Mutating a minibinder against the copper-sensing repressor CsoR

The target is the copper-sensing transcriptional repressor CsoR from Lactobacillales: MKTDKKDILNRLKRAEGQLRGIQKMINEEQECIDIVTQLTAVRSSINRTIGIVIANKINQVIEEPVQDPELQEEKLAKVIEMIIKK

The starting binder is: SRRRRRRLRRRLYLFISAHHDLHQFLRENFGDDELIDKFSDELLEWFIENVEKFEDNEEFIENFKKFFRELFEKNDLDEDSLEEFLEKVFNN

The two are predicted to dock like this:
């Protein structure tokens, strides 16, 4: 739990730095293909971060099962919505 | 779409069952909490990355089995243990 928060924050800090680098590339009028490549790398990094957030939620569902089948289905449906939104 | 949700629901249930079986298998055969945590983390990462990668459910299952083969091989777990585990998870 604490380790996951630190990992998430570190990933966001790295992405922030990457975005600043892209701003510099744009100001320097670097080639569009190079800018798209770097934007794609940031998008991929954010996607992995989203995956970690979803993974933490799935792990909570596994470790804290609810005996009521309807409530358990509702928790799983929320996980499915997070995956869809990813 | 309802088909997408149904597919995801099926795969999530399979994942939860596989996660439980993996945890139990490793506890019974090794009793090594660090190994269990490592495998659990790798399985969870794989699932998130791959849950929507395949339209065909048979293709998803085959790639899920491939993940376990690579995981066991990478950590020097033997073929007999792998086949026993895969039979439990995927063939009931």
């Amino acid at each position: 739990m604490k380790t996951d928060k630190k990992d998430i924050l570190n990933r966001l800090k790295r992405a922030e730095g990457q975005l600043r680098g892209i701003q510099k590339m744009i100001n320097e009028e670097q080639e569009c293909i190079d800018i798209v490549t770097q934007l794609t790398a940031v998008r991929s990094s954010i996607n992995r971060t989203i995956g970690i957030v979803i993974a933490n939620k799935i792990n909570q569902v596994i470790e804290e099962p609810v005996q009521d089948p309807e409530l358990q289905e509702e928790k799983l449906a929320k996980v499915i919505e997070m995956i869809i939104k990813k | 779409s309802r088909r997408r949700r149904r597919r995801l629901r099926r795969r999530l249930y399979l994942f939860i069952s596989a996660h439980h079986d993996l945890h139990q298998f490793l506890r019974e055969n090794f009793g090594d909490d660090e190994l269990i945590d490592k495998f659990s983390d790798e399985l969870l990462e794989w699932f998130i990355e791959n849950v929507e990668k395949f339209e065909d459910n048979e293709e998803f299952i085959e790639n899920f089995k491939k993940f376990f083969r690579e995981l066991f091989e990478k950590n020097d777990l033997d073929e007999d243990s792998l086949e026993e585990f895969l039979e439990k998870v995927f063939n009931n």

All structures and binding effects here are computed, and only experiments could confirm them.

What happens when binder residue 16, which grazes target I62 and L76 from the first helix, changes from I to Y? The variant underperforms in silico and is discarded. The model cannot place it reliably, perhaps because the ring needs more room than this spot offers.

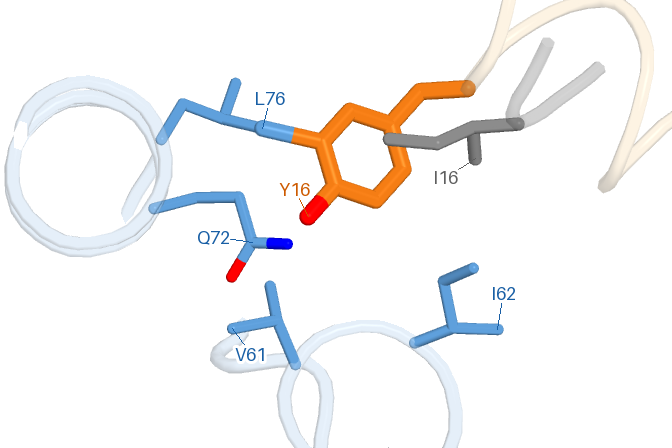
I to Y at position 16 near target I62 and L76, with old side chains gray, new ones orange and target residues blue. In every panel, a dashed line is a polar contact in that particular model; the text goes by what most predictions agree on, which may be fewer bonds.

How does the binder fare with R to M at position 4 and L to Y at position 12, where R4 touches target I84 and L12 meets target L76, V79 and I80? Predicted affinity decreases sharply, and the pair is dropped. No dependable complex emerges. Tyrosine may crowd that hydrophobic patch, but either mutation could be responsible.

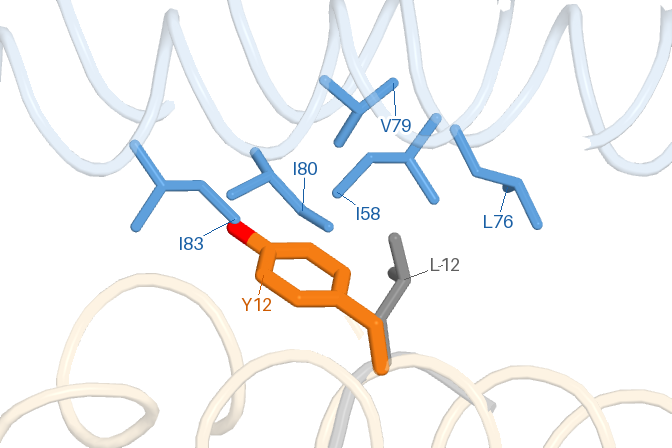
L to Y at position 12, overlaid on the parent pose near target L76, V79 and I80.

Binder R5 forms a salt bridge with target E81 and touches target I84, while binder L8 rests against target I80, I83 and I84. What follows from R to N at position 5 with L to I at position 8? The modelled interaction gets much weaker, so the parent sequence stays. The binding geometry becomes uncertain. Asparagine cannot form a salt bridge, and isoleucine branches closer to the backbone than leucine, but this round cannot separate their effects.

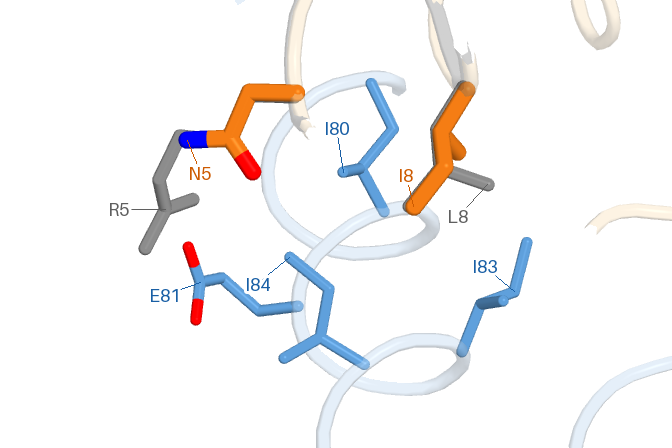
R to N at position 5 and L to I at position 8, overlaid on the parent pose near target I80, E81, I83 and I84.

What about L to M at position 8 with R to M at position 9, replacing that same leucine and an arginine that pairs with target E73 and touches target I80? This variant is predicted to bind more weakly and is set aside. M8 keeps the leucine's contacts, while M9 lies against target E73, L76 and A77 without a salt bridge. Binder Y13 also loses its hydrogen bond to target E73, and packing shifts around binder positions 47 to 52. Leaving that glutamate without its polar partners is a plausible cause.

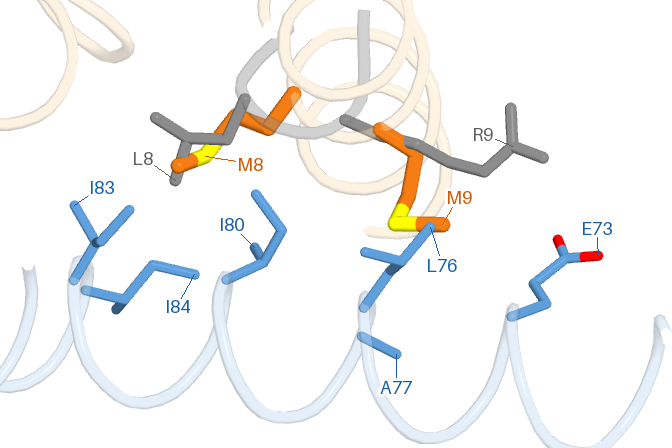
L to M at position 8 and R to M at position 9, with target E73, L76, A77, I80, I83 and I84.

What does R to E at position 5 do, reversing the charge that pairs with target E81? Predicted affinity is essentially unchanged, and R5 is retained. E5 makes no lasting contact with the target, so the salt bridge seems dispensable. This shifts suspicion toward I8 in the earlier pairing with N5, without proving it.

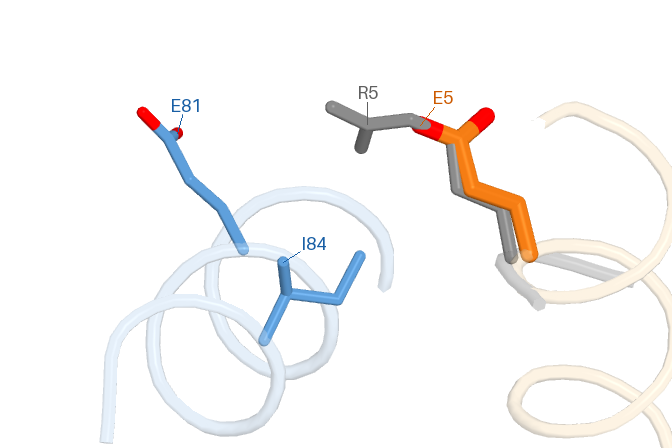
R to E at position 5, beside target E81 and I84.

Binder F15 lies against target I58, so what comes of F to K at position 15? The variant underperforms badly in silico and is not kept. It has no trustworthy bound arrangement. A charged, flexible lysine is probably a poor substitute for a nonpolar ring against isoleucine.

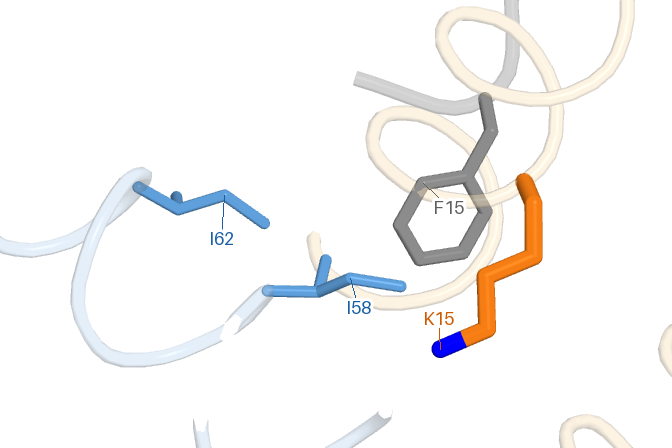
F to K at position 15, near target I58 and I62.

The next round combines R to A at position 9, the partner of target E73 and I80, with L to M at position 44, which touches target A55 and I58 from the second helix. What is the effect? Predicted affinity falls steeply, and the parent sequence stands. The model finds no convincing placement. Losing the salt bridge would fit the earlier result with M9, though altered packing at position 44 may contribute.

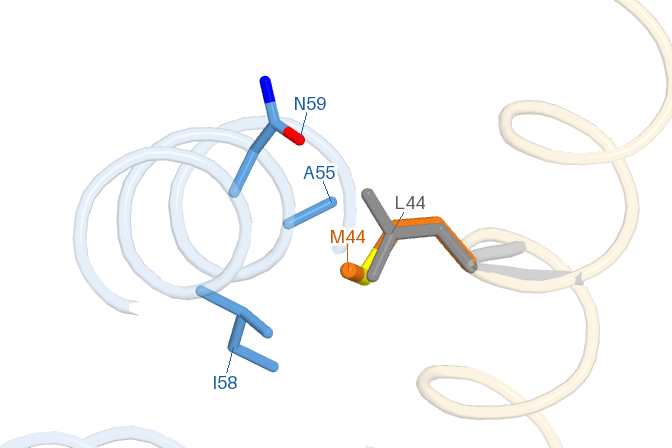
L to M at position 44, overlaid on the parent pose near target A55, I58 and N59.

How does R to W at position 4 affect a binder whose arginine leans on target I84? It is predicted to bind far more weakly, so R4 stays. Its position on the target is unresolved, and that contact alone does not explain so large an effect. The result also cautions against blaming Y12 alone for the earlier round that replaced R4.

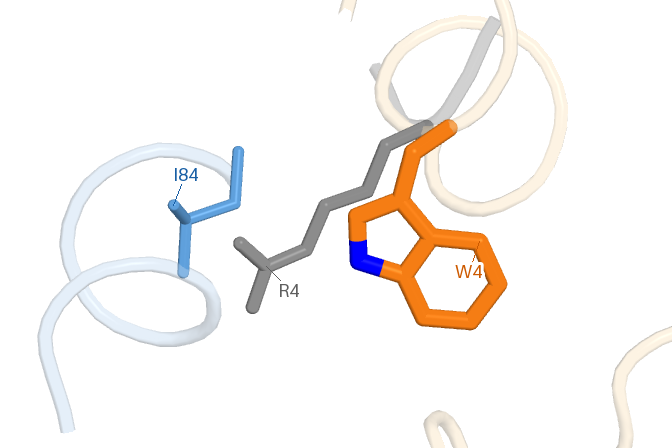
R to W at position 4, beside target I84.

Binder Y13 hydrogen-bonds to target E73 and touches target L76. What does Y to K at position 13 bring? The variant outperforms in silico and becomes the parent sequence. K13 forms a salt bridge with target E73 and still touches target L76, although binder L12 loses contact with target I80. Lysine likely suits this spot because its carbon chain can lie along the leucine while its charged tip joins binder R9 at the glutamate.

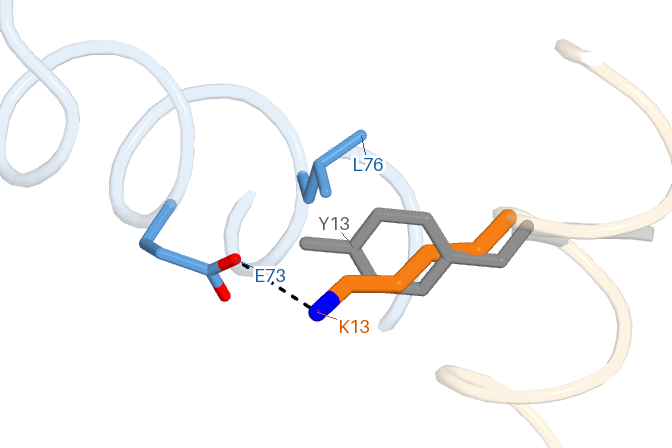
Y to K at position 13, with target E73 and L76.

With K13 in place, what follows from H to R at position 20, where histidine has no regular target contact? The modelled interaction is about as strong as before, and the mutation is not adopted. R20 only brushes target P65, apparently too lightly to matter.

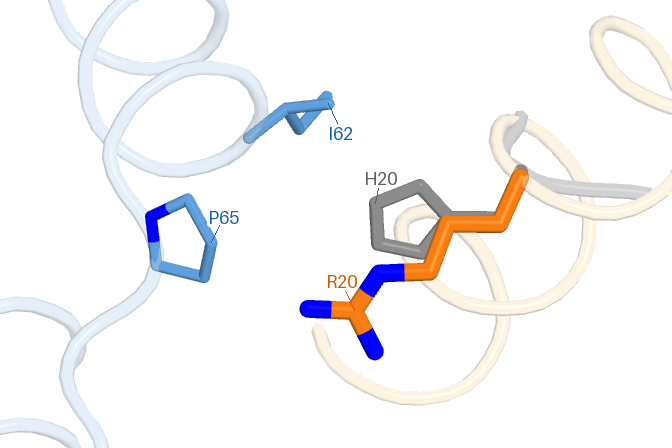
H to R at position 20, near target I62 and P65.

In the parent sequence, I16 touches target I62 and F47 touches target I58. How do I to V at position 16 and F to H at position 47 fare together? Predicted affinity decreases greatly, and both are discarded. The complex is no longer well defined. One side chain shrinks and the other becomes more polar, so either could loosen the hydrophobic packing.

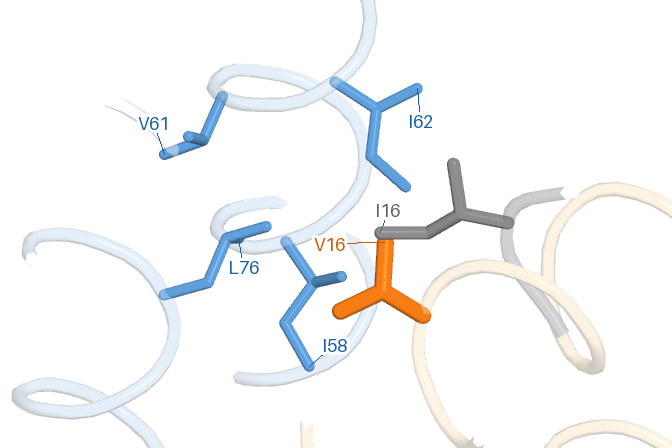
I to V at position 16, among target I58, V61, I62 and L76.

What if F to S at position 15 accompanies I to Y at position 16, changing neighbors that touch target I58 and I62, respectively? The modelled interaction gets far weaker, leaving the parent sequence in place. No reliable binding mode appears. Y16 was already unfavorable alone, and a small polar serine probably adds to the problem by uncovering target I58.

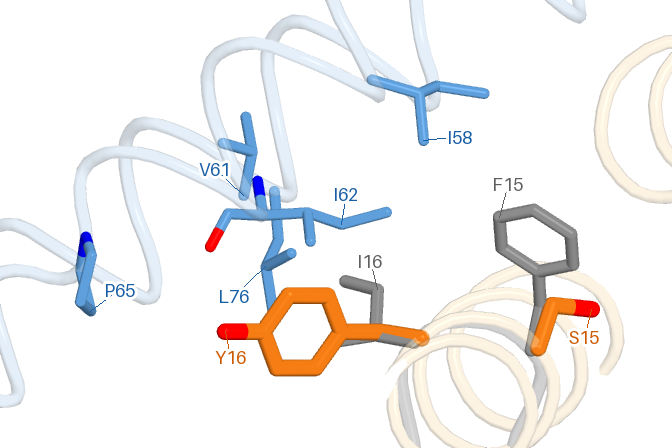
F to S at position 15 and I to Y at position 16, overlaid on the parent pose near target I58, I62 and L76.

Binder L8 meets target I80, I83 and I84, and binder L44 meets target A55 and I58. What results from L to E at position 8 with L to K at position 44? The pair underperforms by a wide margin in silico and is dropped. The model cannot settle on a complex. Both mutations put a charge against nonpolar surface, which is probably costly, though their shares are unknown.

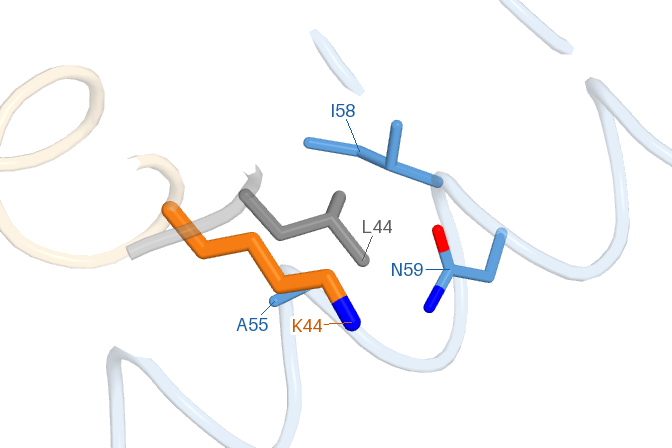
L to K at position 44, near target A55, I58 and N59.

What does D to P at position 33 do, at a spot in the second helix with no persistent target contact? Predicted affinity holds about level, and D33 remains. P33 also stays clear of the target. Proline often disrupts helices, but may be tolerated here because the position lies near the start of one.

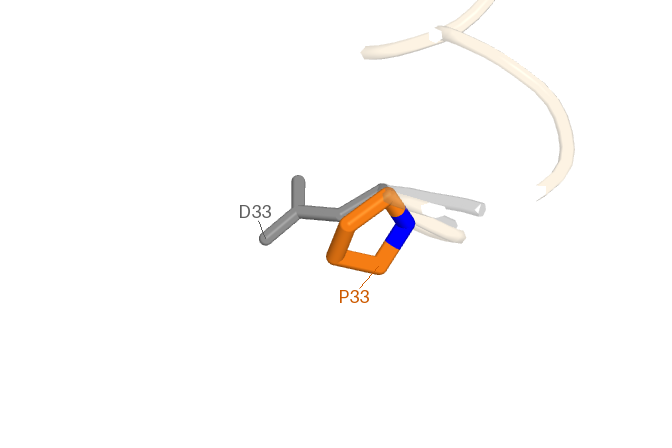
D to P at position 33, with no target residue close enough to draw.

Binder E52 sits in a loop and touches target I83. How does E to L at position 52 turn out? The variant is predicted to bind more weakly and is passed over. L52 reaches target I83 and I84, while binder L12 gains target I80 and binder V51 gains target I83. However, binder R4, L8 and R9 lose target I84, I83 and I80, respectively. The new packing seems to come at the first helix's expense.

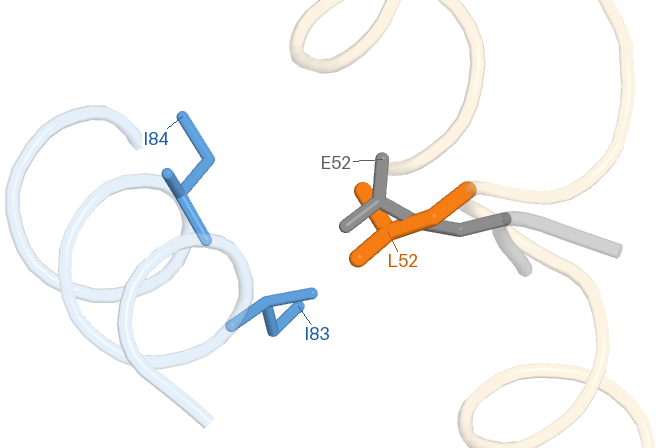
E to L at position 52, with target I83 and I84.

What about L to W at position 12 with F to Y at position 15, where L12 now touches target L76 and V79, and F15 touches target I58? Predicted affinity decreases drastically, so neither is kept. The variant cannot be positioned with confidence. Tryptophan's bulk or tyrosine's added hydroxyl may fit poorly in this nonpolar stretch.

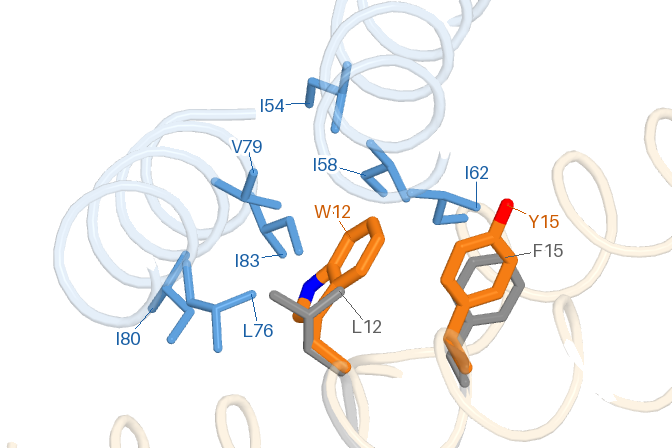
L to W at position 12 and F to Y at position 15, overlaid on the parent pose near target I58, L76 and V79.

What happens when H to R at position 20 is paired with L to M at position 43, neither original residue having a lasting target contact? The modelled interaction gets stronger, and both mutations join the parent sequence. R20 now lies against target I62 and hydrogen-bonds to its backbone, and binder L12 gains target I58. M43 makes no regular target contact. Since R20 alone was neutral, M43 may act indirectly by adjusting how the binder's helices sit, though it was never tried alone.

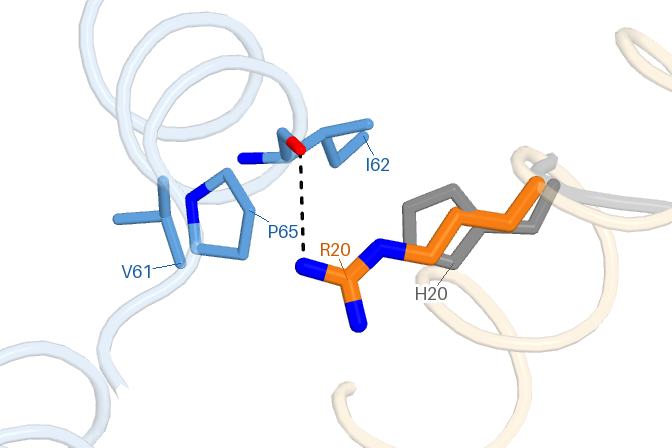
H to R at position 20, with target V61, I62 and P65.

The best design carries K13, R20 and M43, has a confidently modelled interface, and is predicted to bind far more tightly than the starting binder: SRRRRRRLRRRLKLFISAHRDLHQFLRENFGDDELIDKFSDEMLEWFIENVEKFEDNEEFIENFKKFFRELFEKNDLDEDSLEEFLEKVFNN

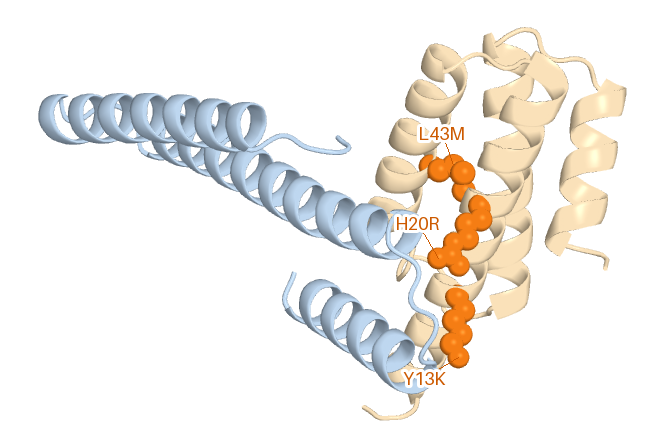
The final complex, with the target pale blue, the binder pale orange and side chains that differ from the start as orange spheres.

The predictions favor a binder that covers the target's hydrophobic surface, notably I58, I62, L76, V79, I80, I83 and I84, with closely fitting nonpolar side chains. On the binder these are L8, L12, F15 and I16 in the first helix and L44, F47 and I48 in the second, although several were changed only in pairs and I48 never was. They also favor positive charges at binder positions 9 and 13 facing target E73, and R20 reaching the backbone of target I62 when accompanied by M43. Binder R4 and E52 are best retained, while the salt bridge from binder R5 to target E81 appears optional. The predictions argue against charged or polar groups on the hydrophobic face, large rings in place of its leucines and isoleucines, and extra packing that displaces the first helix's contacts.